The target is Enterocin A Immunity: MEAEVKEAIVLLKNLEYQLKHEPYGDLNKFTDFTELYQVIDETIFDLQNKKYEGITLSVRVGKTMSYINDALAFRGLRLSKKQSEAWNLFVHPTDKNYKRTR

The starting binder is a nanobody, numbered sequentially along its chain: QVKLEESGGGLVQAGRSLRLSCAASEHESQHNWIGWFRQAPGKERESVAVIYLQDAVVSYADSVKGRFTISRDNAKKTLYLQMNSLKPEDTAVYYCAAEAVEHEGEISWGQGTQVTVSS

A model of the two together, with the target as the first chain:
Amino acid sequence: MEAEVKEAIVLLKNLEYQLKHEPYGDLNKFTDFTELYQVIDETIFDLQNKKYEGITLSVRVGKTMSYINDALAFRGLRLSKKQSEAWNLFVHPTDKNYKRTR
Amino acid sequence: QVKLEESGGGLVQAGRSLRLSCAASEHESQHNWIGWFRQAPGKERESVAVIYLQDAVVSYADSVKGRFTISRDNAKKTLYLQMNSLKPEDTAVYYCAAEAVEHEGEISWGQGTQVTVSS
């Protein structure tokens, strides 16, 4: 298993943990949490059981990002600070040094 | 395995538009996804826009959101990329690519079409 795939799994598991264990703010209107967790679980399952690298990894992860971005943009999902931090790490996994160069 | 052929590239002024087309050959199998990728000189190939065909999800690179639109004409088996408000940074070879369900992990690539955006 490629190191980038292992990292994606770790970041997704942390994201899912924060989504399940942190309270959402009063402005959160999203209610489809079973679907959200299923999307993340299916992503982790695929990454663990199929071969991904480079472009195929980016495409697979991109699908999950699009689901969550849609929930944020159009379905009333509002993340806490901890949830947002986990989300940002997942979106920019190859840029773990991102903040160090800005 | 599908054969892909891109067209519509060229030299264009910044701020203008281009539309890329990707024709699929006669042999269509079910695909997990089909999309547009690009490679600028000295850079790695990157995802631009992807359609995930099983659930019709669409993904865009942040750098092209709001300017580029991916679309598909199923009757013509053609994938399009409408590129508006082009910038010099969009200069690259553009490829269409797909992954067949039966050949997970294997990408079919077109030969690429050059897009050059002048200031």

All structures and binding outcomes here are computed, and none has been measured.

## Step 1: Glu104

The first edit changes the binder's glutamate 104 to arginine. Glu104, in the CDR3 loop, forms a salt bridge with the target's Lys50. The variant is predicted to bind less well, so the starting sequence remains the best design so far. Arg104 only grazes the target's Lys51 and Tyr52. Reversing the charge probably trades attraction to Lys50 for repulsion.

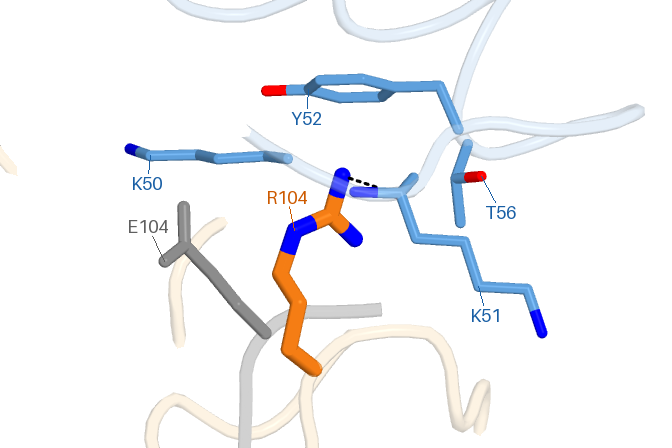
Glutamate 104 to arginine, with the old side chain gray, the new one orange, and the target's Lys50, Lys51, Tyr52 and Thr56 blue. Each close-up shows one of several predicted models, with close polar atoms joined by dashes; the text goes by what most predictions agree on, which may be fewer bonds.

## Step 2: Tyr52 and Val57

In the binder's CDR2, tyrosine 52 changes to histidine and valine 57 to leucine. Tyr52 rests against the target's Val59 and Lys63 and hydrogen-bonds to their backbone, while Val57 just brushes Lys63 and Ser66.

Following these edits, the modelled complex is more stable, and both are carried forward. His52 keeps the packing without the hydrogen bonds, Leu57 settles against the target's Ser66 and Tyr67, and the binder's Ser59 gains a hydrogen bond to the backbone of target Gly62. Leucine's longer reach may help, but the two edits cannot be judged separately.

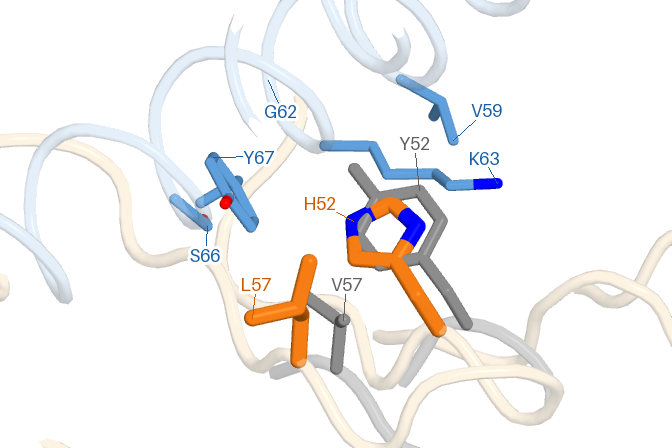
Tyrosine 52 to histidine and valine 57 to leucine, beside the target's Val59, Lys63, Ser66 and Tyr67.

## Step 3: Asp55

Aspartate 55 changes to tryptophan. In CDR2, Asp55 makes a salt bridge with the target's Lys63. The variant's affinity is estimated to be far lower than that of the best design so far, and the edit is dropped. The binder can no longer be placed reliably on the target. Either the lost charge or the added bulk could be responsible.

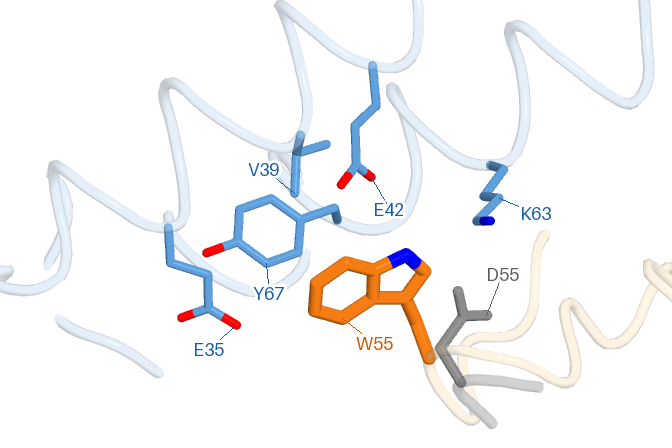
Aspartate 55 to tryptophan, with the target's Glu42, Lys63 and Tyr67.

## Step 4: Leu57

Leucine 57, which lies against the target's Ser66 and Tyr67, changes to aspartate. The prediction marks this edit as detrimental, so leucine stays. Asp57 touches Lys63 instead, and the binder's Ser59 loses its hydrogen bonds to Gly62 and Ser66. A short, charged side chain is probably a poor cover for the tyrosine ring.

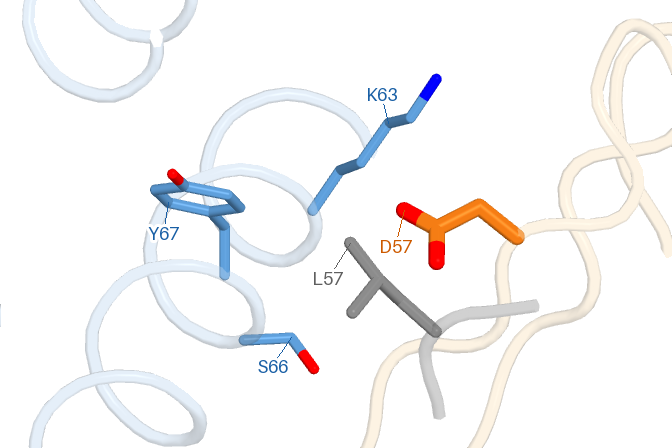
Leucine 57 to aspartate, near the target's Lys63, Ser66 and Tyr67.

## Step 5: His52 and Ser59

Histidine 52 changes to glutamine and serine 59 to arginine, both in CDR2. His52 contacts the target's Val59 and Lys63, and Ser59 hydrogen-bonds to Ser66 and the Gly62 backbone. The resulting complex is predicted to be much less stable, and neither edit is kept. No dependable binding arrangement emerges. Losing the flat ring could be the cause, as could crowding a long arginine against the target's helix.

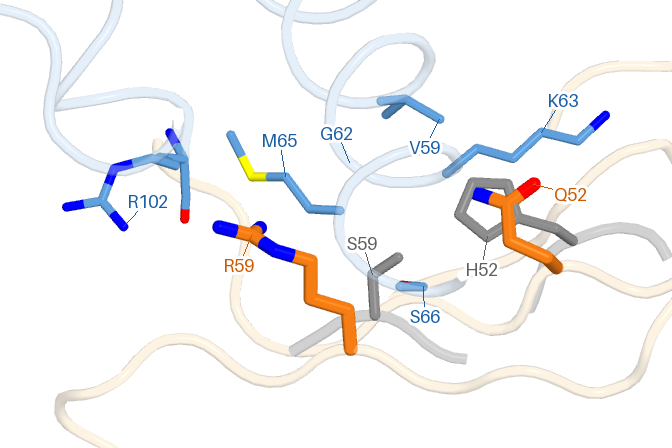
Histidine 52 to glutamine and serine 59 to arginine, with the target's Val59, Gly62, Lys63 and Ser66.

## Step 6: Asp55

Aspartate 55, the salt-bridge partner of the target's Lys63, changes to serine. Estimated affinity falls far below that of the best design so far, so aspartate stays. The binder's placement again becomes uncertain. Since small serine fares as badly as large tryptophan, the missing negative charge is the likelier explanation.

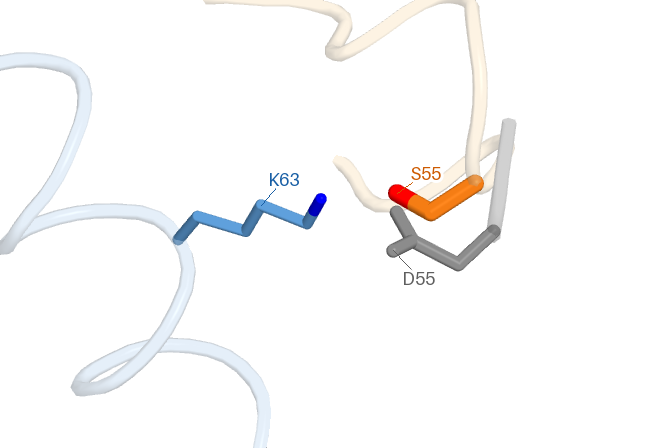
Aspartate 55 to serine, beside the target's Lys63.

## Step 7: Glu104

Glutamate 104 changes to asparagine. The glutamate lies along the target's Lys50 and pairs with its charge. This edit is computed to weaken binding and is discarded. Asn104 makes no lasting contact with the target. Shorter and neutral, it seems unable to reach or attract the lysine.

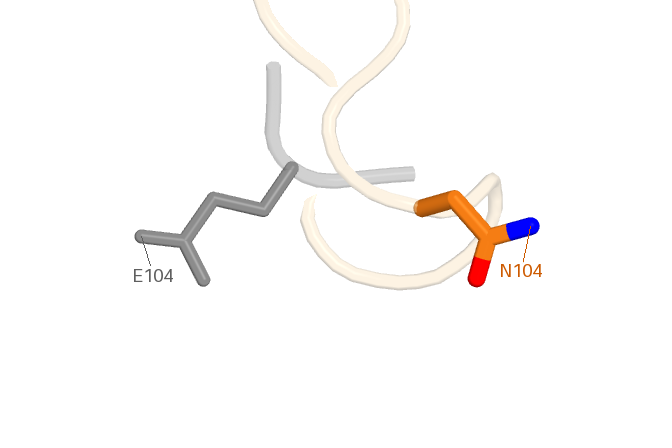
Glutamate 104 to asparagine, with the old binder laid onto the new pose and no target residue near enough to draw.

## Step 8: His52 and Ser59

Histidine 52 changes to phenylalanine and serine 59 to asparagine. His52 sits against the target's Val59 and Lys63, while Ser59 hydrogen-bonds to Gly62 and Ser66. With these edits the predicted complex is more stable, and the variant becomes the best design so far.

Phe52 covers Gly62 as well as Val59 and Lys63. Asn59 nestles against Gly62 and hydrogen-bonds to Ser66. Elsewhere in the binder, Asp55 now also leans on Lys63, while Val50 loses touch with the target's Val59. Glycine has no side chain and leaves the helix surface exposed, so the pair may work by covering that spot more closely.

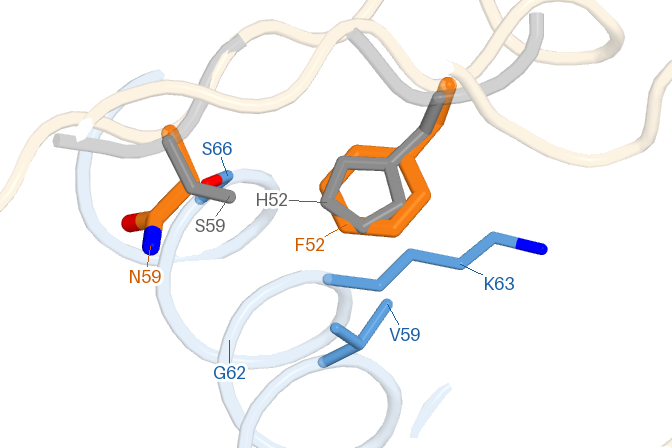
Histidine 52 to phenylalanine and serine 59 to asparagine, facing the target's Val59, Gly62, Lys63 and Ser66.

## Step 9: Gly105

Glycine 105 changes to leucine. This CDR3 glycine has only glancing contact with the target's Thr56. The variant's affinity is estimated to be higher than that of the best design so far, and the edit is carried forward. Leu105 fits against the target's Lys51, Tyr52 and Thr56. It likely fills unused space, burying nonpolar surface against the tyrosine ring and the lysine's hydrocarbon stem.

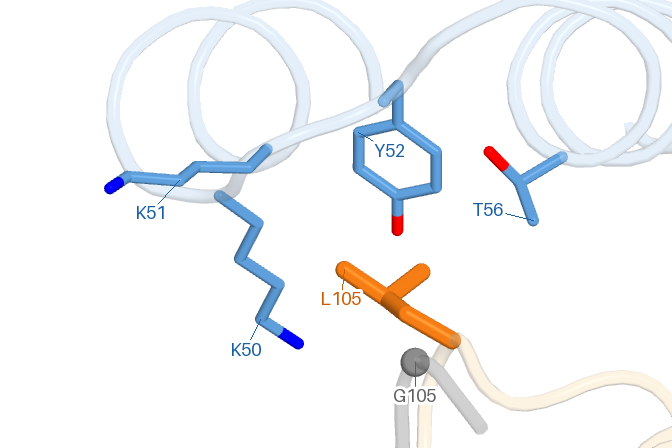
Glycine 105 to leucine, among the target's Lys50, Lys51, Tyr52 and Thr56.

## Step 10: Leu57 and Val58

In CDR2, leucine 57 changes to tryptophan and valine 58 to threonine. Leu57 contacts the target's Ser66 and Tyr67, and Val58 skims Ser66. The pair is predicted to be strongly detrimental and is dropped.

Trp57 keeps leucine's partners and extends to Asp70, while the backbone of Thr58 hydrogen-bonds to Ser66. The binder's Asp55 loses its close fit against Lys63. The large ring may disturb the loop, though the contacts do not explain so large a loss.

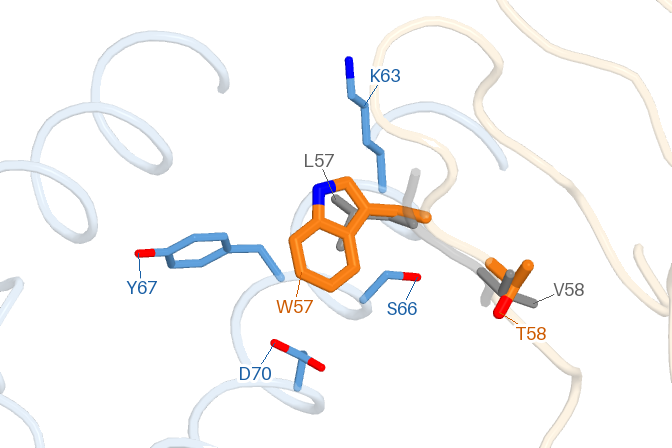
Leucine 57 to tryptophan and valine 58 to threonine, with the target's Lys63, Ser66, Tyr67 and Asp70.

## Step 11: Asn59 and Ile107

Asparagine 59 changes to aspartate and isoleucine 107 to leucine. Asn59 rests on the target's Gly62, and Ile107, in CDR3, on its Ile55 and Thr56. Following these edits, the modelled complex is far less stable, so both are set aside.

The binder moves on the target. Asp59 hydrogen-bonds to Ser66 and forms a salt bridge with Arg100, but Leu107 retains only Thr56. The binder's Asp55 and Leu105 also lose their packing against Lys63 and Lys51, respectively. The new salt bridge apparently cannot make up for the looser fit.

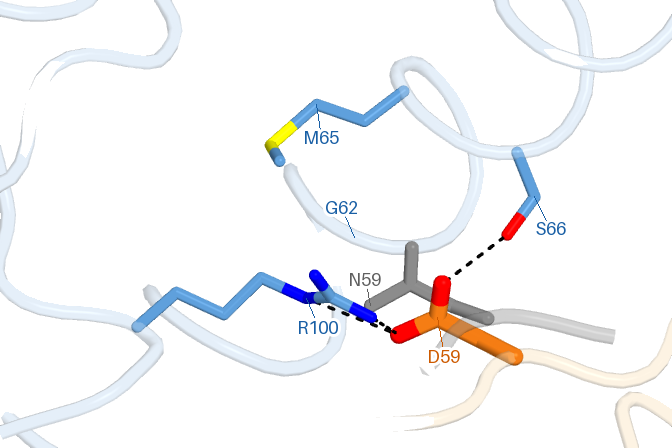
Asparagine 59 to aspartate, with the target's Gly62, Ser66 and Arg100.

## Step 12: Trp33 and Asn59

Tryptophan 33 changes to arginine and asparagine 59 to leucine. Trp33, in CDR1, presses against the target's Val59, and Asn59 against Gly62. The variant's estimated affinity is far below that of the best design so far, and neither edit is retained. Its position on the target is unresolved. A charge facing nonpolar valine is plausibly costly, but Leu59 may contribute too.

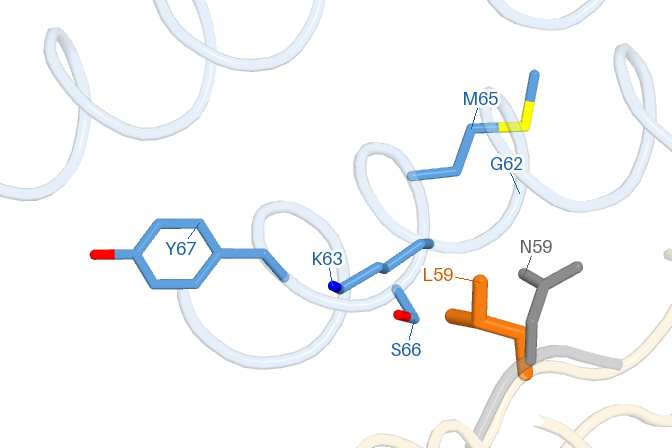
Asparagine 59 to leucine, with the variant laid onto the earlier design's pose near the target's Gly62, Lys63 and Ser66.

## Step 13: Leu57 and Leu105

Leucine 57 changes to threonine and leucine 105 to asparagine. The first contacts the target's Ser66 and Tyr67, the second its Lys51, Tyr52 and Thr56. The computed effect on binding is severely detrimental, so both leucines stay.

Thr57 touches Lys63 instead. Asn105 stays against Lys51 and hydrogen-bonds to its backbone and to Thr56, but leaves the target's Tyr52. The binder's Phe52 and Asp55 lose their packing against Gly62 and Lys63, respectively. Polar groups must shed water to make hydrogen bonds, so these probably repay little of the lost nonpolar contact.

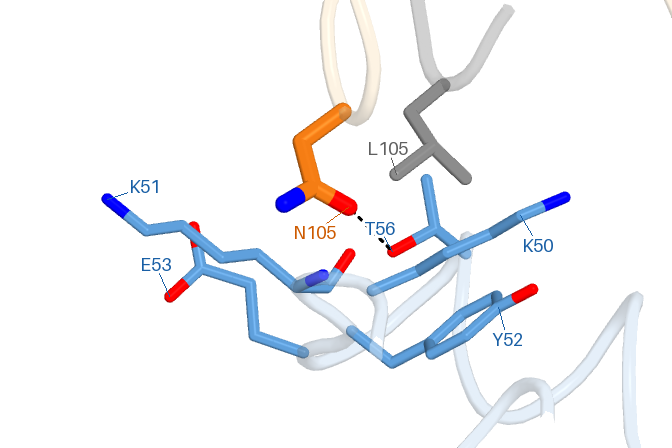
Leucine 105 to asparagine, beside the target's Lys51, Tyr52 and Thr56.

## Step 14: Asn59

Asparagine 59, which sits against the target's Gly62, changes to threonine. After this edit the complex is predicted to be less stable, and asparagine is kept. Thr59 makes only faint contact with Gly62, Lys63 and Ser66. The binder's Phe52, Asp55 and Leu57 lose their packing against Gly62, Lys63 and Ser66, respectively. Threonine branches close to the backbone, which may stop CDR2 from lying snugly on the helix.

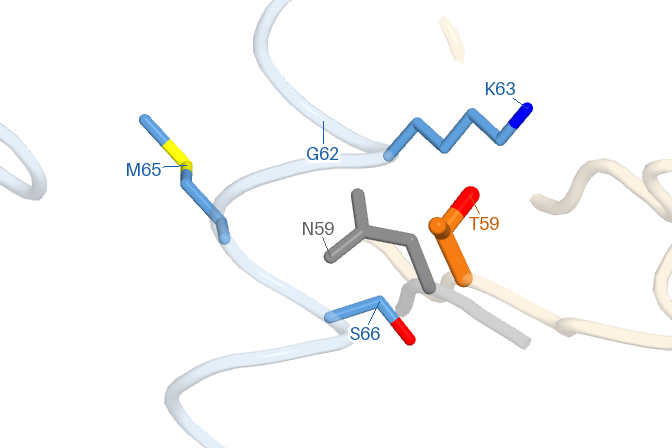
Asparagine 59 to threonine, facing the target's Gly62, Lys63 and Ser66.

## Step 15: Phe52 and Leu57

Phenylalanine 52 changes to leucine and leucine 57 to phenylalanine. Phe52 spans the target's Val59, Gly62 and Lys63, and Leu57 meets Ser66 and Tyr67. Affinity is estimated to be much lower than for the best design so far, and the swap is discarded.

Leu52 keeps only Lys63, while Phe57 adds Asp70 to leucine's partners. The binder's Asn59 trades packing on Gly62 for a hydrogen bond to its backbone, and framework Phe37 loses the target's Val59. Uncovering that valine may be the cost, though the larger ring at 57 could also matter.

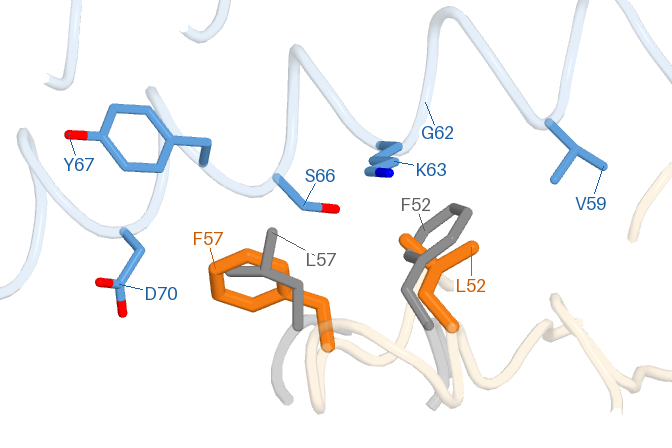
Phenylalanine 52 to leucine and leucine 57 to phenylalanine, with the target's Val59, Gly62, Lys63, Tyr67 and Asp70.

## Step 16: Trp33

Tryptophan 33, which lies against the target's Val59, changes to valine. The prediction rates this edit as highly detrimental, so tryptophan stays. The variant has no well-defined placement on the target. Since valine is also nonpolar, the position appears to need the breadth of the tryptophan ring as well.

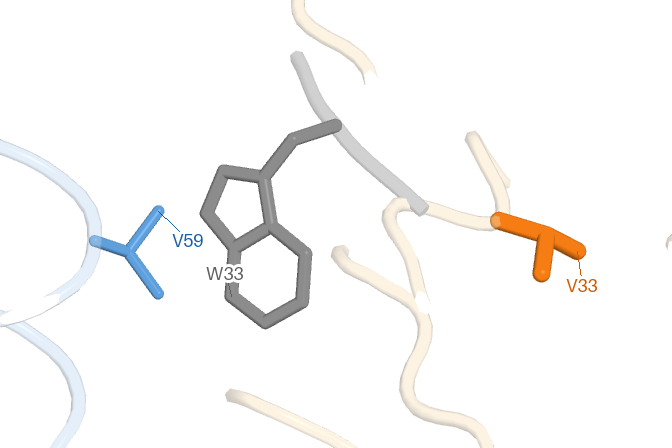
Tryptophan 33 to valine, with the variant laid onto the earlier design's pose beside the target's Val59.

## Step 17: Phe52 and Val58

Phenylalanine 52 changes to tyrosine and valine 58 to isoleucine. Phe52 covers the target's Val59, Gly62 and Lys63, while Val58 lightly touches Ser66. The modelled complex is about equally stable, and the best design so far is unchanged.

The binder's Tyr52 keeps the same packing and adds hydrogen bonds to the backbone of Val59 and Lys63. Ile58 remains peripheral. The ring seems to do most of the work, with little net gain from the hydroxyl.

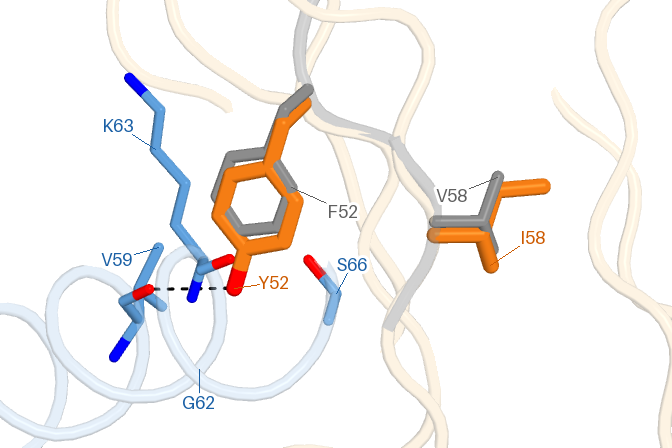
Phenylalanine 52 to tyrosine and valine 58 to isoleucine, near the target's Val59, Gly62, Lys63 and Ser66.

## Step 18: Phe52 and Glu104

Phenylalanine 52 changes to tryptophan and glutamate 104 to glutamine. Phe52 contacts the target's Val59, Gly62 and Lys63, and Glu104 pairs with Lys50. The variant's estimated affinity is lower than that of the best design so far, so neither edit is kept.

Trp52 holds Val59 and Lys63 but exchanges Gly62 for Arg60, and Gln104 replaces the salt bridge with a hydrogen bond. The binder's Val50 and Leu57 gain contact with Val59 and Lys63, respectively, while Asp55 fits less closely against Lys63. The loss matches the other removals of charge at 104, although the bigger ring may share responsibility.

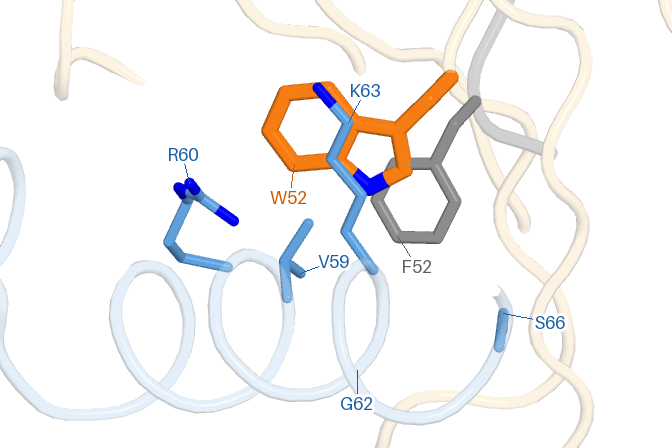
Phenylalanine 52 to tryptophan, with the target's Val59, Arg60, Gly62 and Lys63.

## What this target wants

The best design overall comes from step 9 and carries the binder residues Phe52, Leu57, Asn59 and Leu105. It is predicted to bind far better than the starting nanobody, with a confidently modelled interface.

Its sequence is: QVKLEESGGGLVQAGRSLRLSCAASEHESQHNWIGWFRQAPGKERESVAVIFLQDALVNYADSVKGRFTISRDNAKKTLYLQMNSLKPEDTAVYYCAAEAVEHELEISWGQGTQVTVSS

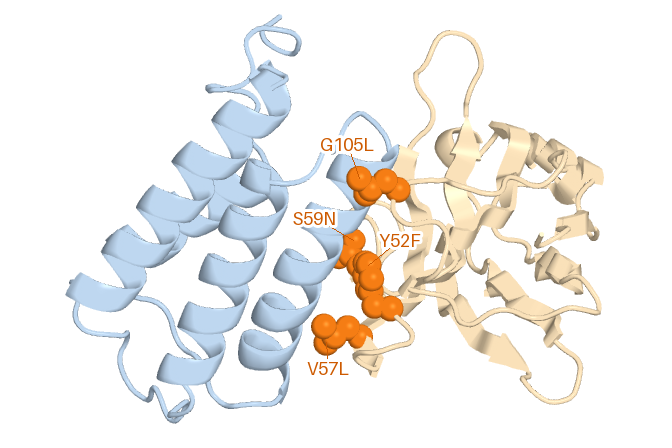
The whole final complex, with the target pale blue, the binder pale orange and the side chains that differ from the start as orange spheres.

The predictions favor broad nonpolar cover along the target's helix. The binder's Trp33 and a phenylalanine or tyrosine at 52 lie against the target's Val59, with the latter ring extending over Gly62 and Lys63. Framework Phe37 and Trp109, neither of them varied, join Ile107 around the target's Ile55. Leucine suits binder positions 57 and 105, which meet the target's Tyr67 and Tyr52, and asparagine at 59 fits against Gly62.

The predictions also favor acidic side chains opposite the target's lysines: the binder's Asp55 for Lys63 and Glu104 for Lys50.

They disfavor removing either charge, shrinking Trp33, or putting aspartate at 57 or threonine at 59. Large rings at 57, nonaromatic residues at 52 and asparagine at 105 also look unpromising, though each appears only alongside another edit. On this target, an added hydrogen bond or salt bridge is not predicted to pay when close packing is lost with it.